The target is tRNA dimethylallyltransferase, an enzyme that attaches a dimethylallyl group to an adenosine beside the anticodon of certain tRNAs. The site is a stretch of helices and loops with charged, polar and hydrophobic side chains on its surface.

The target sequence: MMQNLARDIDAILITGPTASGKSALAVKLAQRHGGVVINADSMQVYGTLKVLTARPDQSEMGGVEHFLYGHIPPGRAYSTGVWLREAEALVARLGKEGRLPVFVGGTGLYFKALTGGLSDMPEIPLETRKRLRTRLTEEGAEALHGELSARDPETAGRVRPSDGQRIVRALEIIEATGRPIGSYQQSRGPVIIDPARAQKIVVLPERPVLHGRIDRRFETMLARGAVEEVRALLALRLPPEMPVMKAIGVPQIAAMLKGEMSEKQVIEAGAAATRQYAKRQMTWFRNQLDETWQRIEDPDALG

The starting design, a 70-residue minibinder: MTFLEFLKNSDNEAYKKLYEYFSTMVPEEGYPPDLNEDQILDLIDIYIDDEDDDDDKDEIKEAFSKYLDN

The two are predicted to dock like this:
């Protein structure tokens, strides 16, 4: 276990599902190390929906500088790539200042991108793709797995003989490039944070604790002005496909404002959607975070 | 057409469920999308594992192949 007080780390990375307490942990660790908090939640980048997305308020920031929160207008496109570029520039600046970046958020793809897990894959010519996918239909996955075993035995050992999509993907790469897919999967994208030099924490509360927090949180958000945030957002008349328009609570509160849902129904639907999102986040973390991530149930225990 | 646009525009109810999943797990992808194929396949696998009692699992497994046919 890496010591979190040592100055031989370049960053602290904290993830976990919504309502896990990860933001408070981030502030505590930033205070301890003289660091700053950097947002890794894709919904908290927007300038509106502060209450509804649980963006930290000034008292919650605990005198620690926070970056990449609320800086994007709700109608502006924003992507993992844009976030990564902003994070890279910020890390470079903080390095010159001698200040430790503490990333916190629930967007697992952001952490994967920071540590070079988004490798560039070669383009596959359309005719190669069509031919191999036709062969999958005509010959079946097991037959193509046999061919894969002869040409790329390492990948074949990792892919079920019934997984036609991955079998064909691996064959497409070999046919297009002459090299096995594993050589590209091991090639890393830009590494902004070296994962060997980061303290990595995932906050995973017991399910009943997490669900209790989620259920109470949505009632609190309605009492703290979430309805007015959604009213202001709706007045912008943004396209319905914009990410802020799909944030948990926005469709539910919009329905309430039209008289289609009661406040009680909004609380129930918002809490249910939040529990489902948290479940999806936890499944992501179990599948995508390796053993070097320290699993904790109670963020206060790292006190 | 991106994979997310394919799912969104489909009349297939299983693909609409998958679209909602992708939209929650990869915010901003529909605007503009930048998932590569390995990420798409990984997310489909995670969806299938996460949604144990979804009767549409076989249909979801084929969504990527159907996308490429369009």

Every structure and binding outcome here is computed, and none is measured. Each trial makes one or more replacements in the parent sequence, meaning the best design up to that point.

## Trial 1: Pro27

What happens with phenylalanine in place of Pro27, which sits in the binder's second helix against the target's Ser42? Binding is predicted to improve greatly, and the replacement is kept. The binder shifts, Phe27 settles against the target's Pro243 and Lys246, and neighboring binder residue Glu28 gains a salt bridge to the target's Arg280. The ring probably suits the nonpolar surfaces of proline and the lysine stalk, though the shift may contribute too.

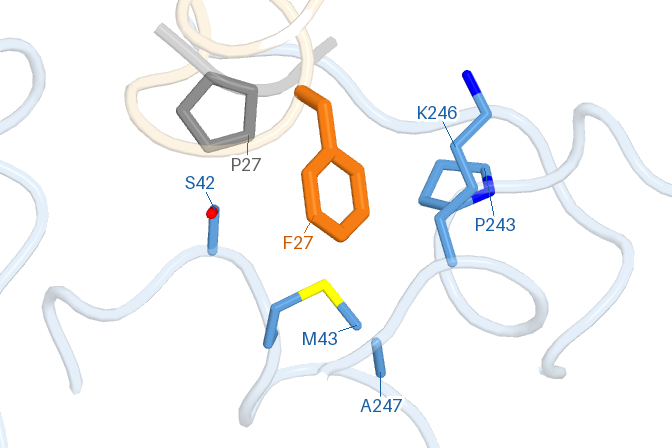
Phenylalanine (orange) in place of Pro27 (gray), with target residues including Ser42, Pro243 and Lys246 in blue. Each close-up shows one of several predicted models, with close polar atoms joined by dashes; the text goes by what most predictions agree on, which may be fewer bonds.

## Trial 2: Glu29

The binder's Glu29 hydrogen-bonds to the target's Gly108 backbone and leans on Trp284. How does glutamine fare in its place? The modelled interface improves, giving a new parent sequence. Gln29 keeps both contacts and adds a backbone-to-backbone hydrogen bond with the target's Leu109. A neutral amide may be easier to tuck against this surface than a charge.

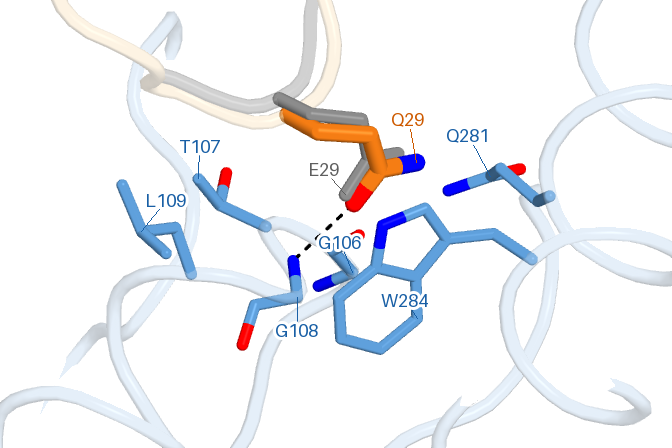
Glutamine in place of Glu29, with the target's Gly108, Leu109 and Trp284.

## Trial 3: Asn9, Met25 and Lys61

What about lysine in place of Asn9, valine in place of Met25 and arginine in place of Lys61? Asn9 has no lasting target contact, Met25 rests on the target's Arg280 and Trp284, and Lys61 grazes its Gln165. The set is predicted to impair binding and is dropped. The shorter Val25 hardly reaches its partners, but the blame cannot be assigned to one replacement.

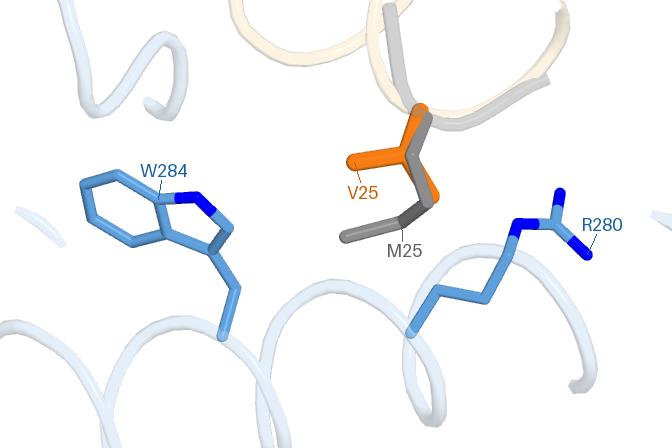
Valine in place of Met25, with the target's Arg280 and Trp284.

## Trial 4: Phe27, Leu41 and Leu68

The binder's Phe27 meets the target's Met43, Pro243 and Lys246. Its Leu41, in the third helix, meets Gln165 and Arg166, and its Leu68, in the fourth, meets Arg129 and Arg133. What follows from methionine in place of Phe27, valine in place of Leu41 and phenylalanine in place of Leu68? The modelled interface deteriorates sharply, so the parent sequence stands. Met27 retains only the target's Lys246, while Val41 and Phe68 make no stable contact. The combined loss of packing is the likely cause.

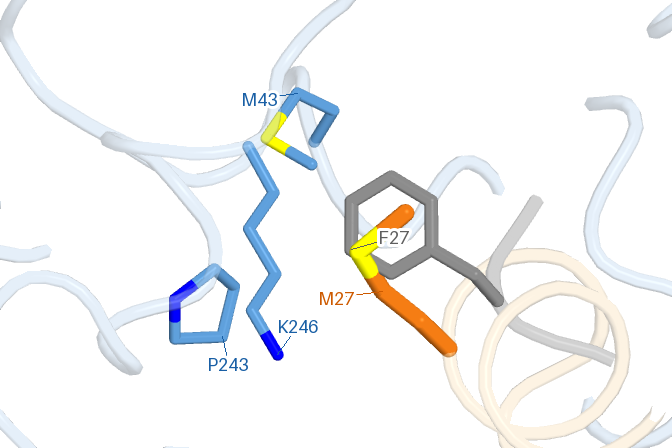
Methionine in place of Phe27, with the target's Met43, Pro243 and Lys246.

## Trial 5: Glu28, Gln29 and Leu68

How do tryptophan in place of Glu28, methionine in place of Gln29 and valine in place of Leu68 perform? On the target, Glu28 touches Tyr277 and Arg280; Gln29 touches Gly108, Leu109 and Trp284; and Leu68 touches Arg129 and Arg133. Predicted binding is essentially unchanged, and none is kept. Trp28 additionally reaches the target's Met43 and Ile248, perhaps offsetting the lost salt bridge to Arg280 and hydrogen bond to Gly108.

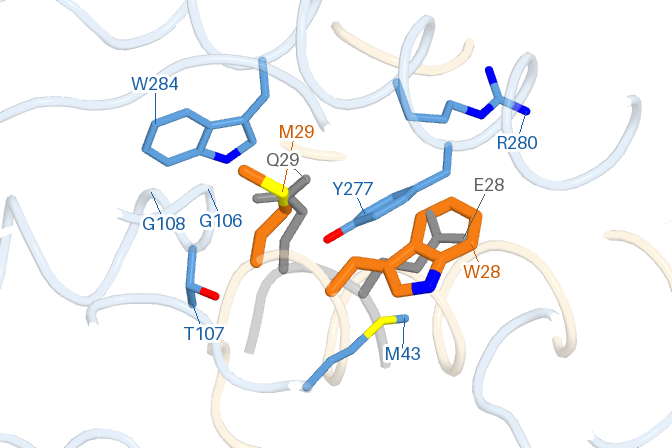
Tryptophan in place of Glu28 and methionine in place of Gln29, with the target's Met43, Tyr277, Arg280 and Trp284.

## Trial 6: Gln29, Tyr31 and Glu37

Like Gln29, the binder's loop residue Tyr31 contacts the target's Leu109 and Trp284, while its Glu37 pairs with Arg129 and Arg169. What comes of phenylalanine in place of both Gln29 and Tyr31, with aspartate in place of Glu37? The combination is predicted to impair binding and is set aside. Asp37 preserves both salt bridges, but the phenylalanines give up hydrogen bonds to the target's Gly108 and Trp284, which may explain the decline.

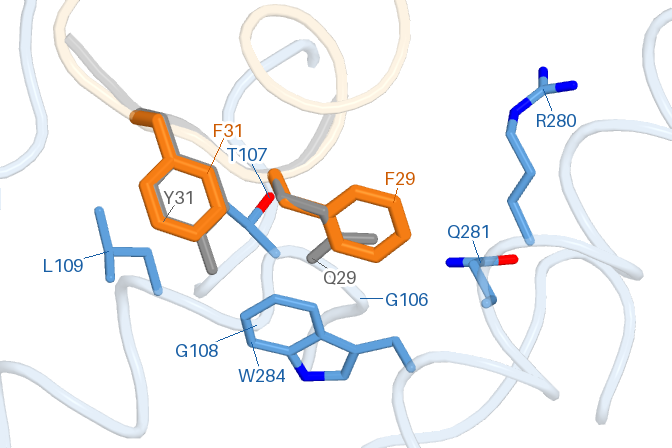
Phenylalanine in place of both Gln29 and Tyr31, with the target's Gly108, Leu109 and Trp284.

## Trial 7: Tyr31, Pro32 and Leu41

What do methionine in place of Tyr31, tryptophan in place of Pro32 and isoleucine in place of Leu41 do? Tyr31 hydrogen-bonds to the target's Trp284, Pro32 brushes its Leu109, and Leu41 lies against its Gln165 and Arg166. The modelled interface deteriorates badly, and all three are discarded. Trp32 reaches the target's Pro243, but hydrogen bonds to Trp284, Leu109 and Arg166 disappear, possibly because the binder's loop is reshaped.

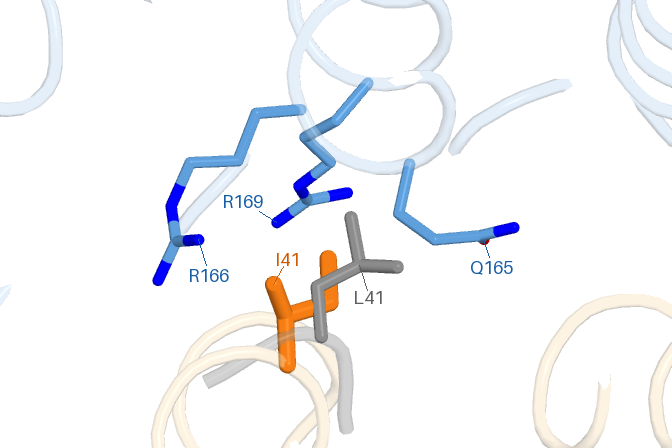
Isoleucine in place of Leu41, with the target's Gln165, Arg166 and Arg169.

## Trial 8: Leu18, Thr24 and Met25

In the binder's second helix, Leu18 makes no consistent target contact, Thr24 touches the target's Arg280, and Met25 touches Arg280 and Trp284. What is the effect of glycine in place of Leu18, alanine in place of Thr24 and valine in place of Met25? Together they are predicted to improve binding, and all enter the parent sequence. Ala24 and Val25 still meet the target's Arg280, and the binder's Tyr31 now lies against Trp284. Smaller side chains may let the helix settle, but Val25 and that Tyr31 contact also appear in the unsuccessful third trial, so neither alone explains the gain.

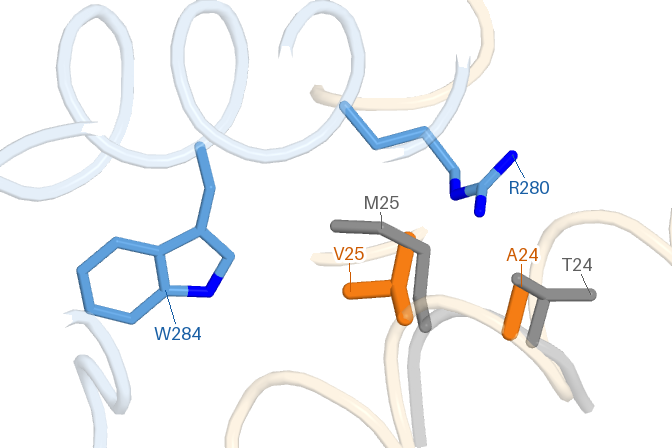
Alanine in place of Thr24 and valine in place of Met25, with the target's Arg280 and Trp284.

## Trial 9: Glu37

The binder's Glu37 forms salt bridges with the target's Arg129 and Arg169, yet sits near the like-charged Glu172. What does isoleucine do in its place? Predicted binding holds about level, and the parent sequence stays. The bridges vanish, while Ile37 and the binder's Leu41 both rest on Arg169. That packing and relief from repulsion plausibly balance the loss.

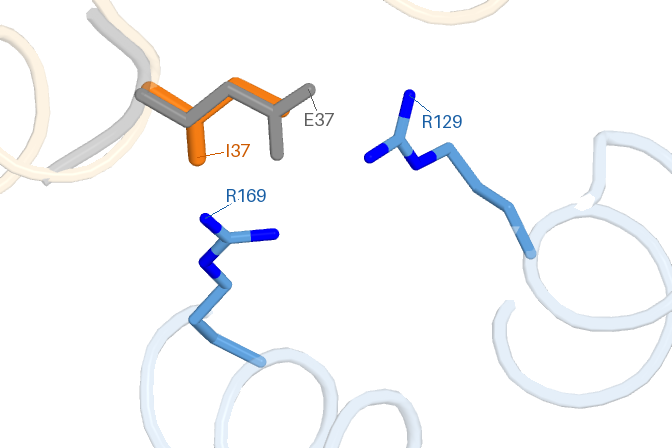
Isoleucine in place of Glu37, with the target's Arg129 and Arg169.

## Trial 10: Tyr21

How does the binder respond to leucine in place of Tyr21, which lies against the target's Arg280? The modelled interface deteriorates, so tyrosine remains. Leu21 still touches Arg280, but the binder's Val25 no longer does, and its Tyr31 and Asp42 lose polar links to the target's Trp284 and Arg166. Tyrosine's broad, hydroxyl-bearing ring may seat the binder better against the arginine.

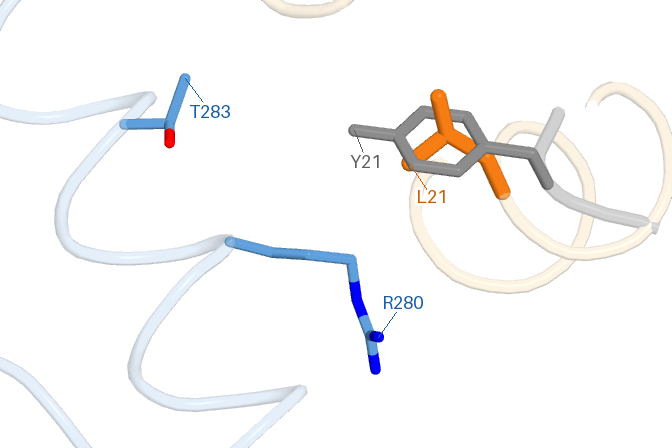
Leucine in place of Tyr21, with the target's Arg280 and Thr283.

## Trial 11: Phe64

Phe64, in the binder's fourth helix, leans on the target's Gln165. What happens with asparagine in its place? This is predicted to impair binding severely and is rejected. Asn64 has no lasting target contact, the binder shifts, and its Gln29 and Tyr31 lose hydrogen bonds to the target's Leu109 and Trp284. New salt bridges elsewhere do not compensate, suggesting that the large hydrophobic ring helps position the whole binder.

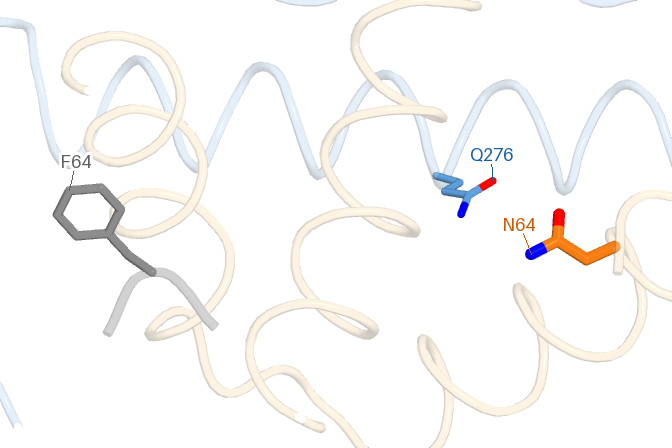
Asparagine in place of Phe64, with the old binder overlaid on the new pose and the target's Gln276 shown.

## Trial 12: Tyr21, Val25 and Asp49

What about phenylalanine in place of Tyr21, threonine in place of Val25 and glutamate in place of Asp49? Tyr21 and Val25 touch the target's Arg280, while Asp49 engages its Thr283, Arg286 and Asn287. The modelled interface deteriorates, and nothing carries forward. Phe21 and Glu49 keep the same partners, whereas Thr25 only skims Arg280 and Trp284. Looser packing there may matter, but the contacts do not settle the cause.

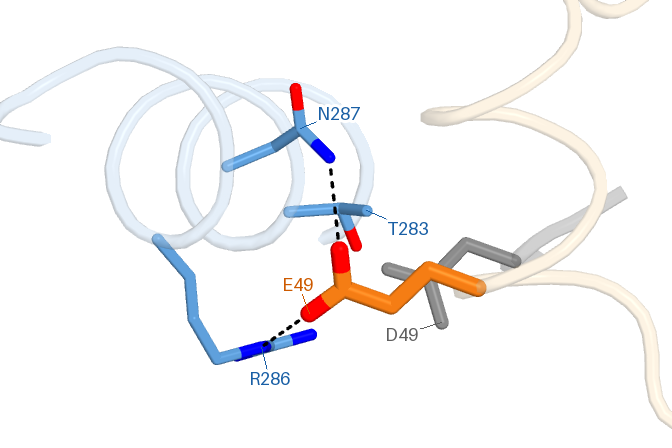
Glutamate in place of Asp49, with the target's Thr283, Arg286 and Asn287.

## Trial 13: Phe27, Glu28 and Asp50

The binder's Phe27 touches the target's Pro243 and Lys246, its Glu28 touches Tyr277 and Arg280, and its Asp50 touches Lys279 and Thr283. How do leucine in place of Phe27, proline in place of Glu28 and glutamate in place of Asp50 fare? They are predicted to impair binding and are not adopted. Most contacts survive, but Pro28 cannot form a salt bridge with Arg280, and the binder's Asp49 loses its bridge to the target's Arg286. These missing charge pairs may be responsible.

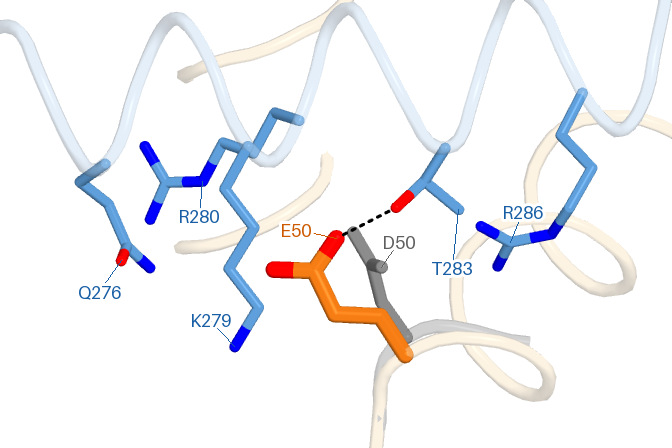
Glutamate in place of Asp50, with the target's Lys279, Thr283 and Arg286.

## Trial 14: Tyrosine at position 42

Asp42, in the binder's third helix, forms a salt bridge with the target's Arg166 and touches Gln288. What does tyrosine bring in its place? The modelled interface deteriorates markedly, so aspartate stays. Tyr42 only grazes the target's Arg166, Gln185 and Gln288, apparently surrendering a charge pair for little packing in return.

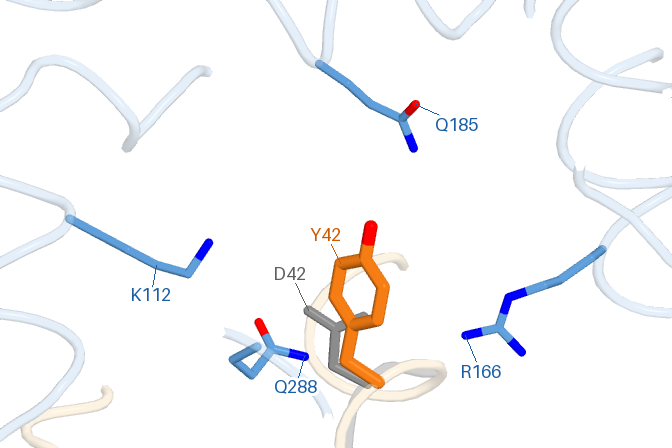
Tyrosine in place of Asp42, with the target's Lys112, Arg166, Gln185 and Gln288.

## Trial 15: Arginine at position 42

What results from arginine in place of Asp42, the same partner of the target's Arg166 and Gln288? The replacement is predicted to impair binding and is dropped. Arg42 loses both contacts and brings positive charge near the target's Lys112. Both replacements here point to a preference for an acid, though the contacts do not explain why tyrosine costs more.

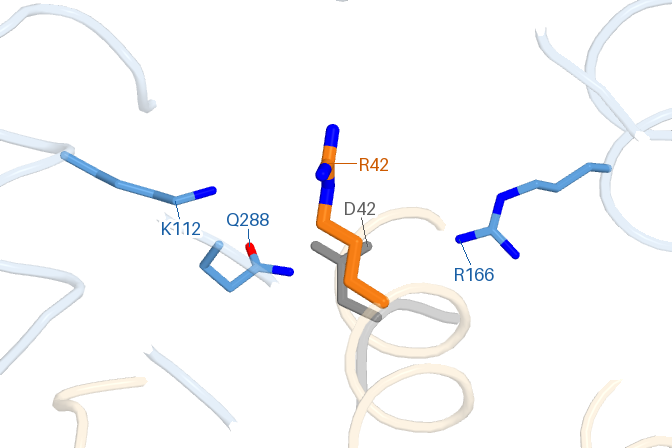
Arginine in place of Asp42, with the target's Lys112, Arg166 and Gln288.

## What the predictions favor

The best design comes from trial 8 and is predicted to bind far better than the start. It carries glycine in place of Leu18, alanine in place of Thr24, valine in place of Met25, phenylalanine in place of Pro27 and glutamine in place of Glu29.

Its sequence: MTFLEFLKNSDNEAYKKGYEYFSAVVFEQGYPPDLNEDQILDLIDIYIDDEDDDDDKDEIKEAFSKYLDN

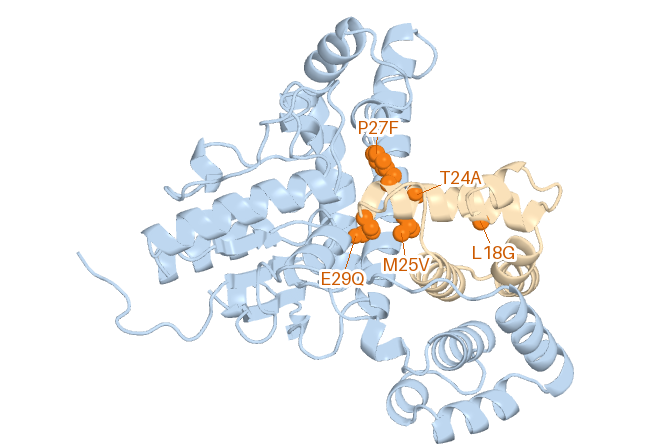
The final complex, with the target in pale blue, the binder in pale orange and side chains that differ from the start as orange spheres.

The predictions favor aromatic rings at three binder positions: Phe27 against the target's Pro243 and Lys246, Tyr21 against its Arg280, and Phe64 against its Gln165. They also favor a neutral amide at position 29, beside the target's Gly108 and Leu109, and an acid at position 42, facing its Arg166. The acid at position 37 appears dispensable.

Grouped replacements give more tentative support to the binder's hydrogen-bonding Tyr31, hydrophobic Leu41, acidic Glu28, and the small trio of Gly18, Ala24 and Val25. The models argue against trading the rings at 21 and 64 for smaller side chains, placing a bulky neutral or positive residue at 42, and giving up hydrogen bonds around the target's Leu109 and Trp284.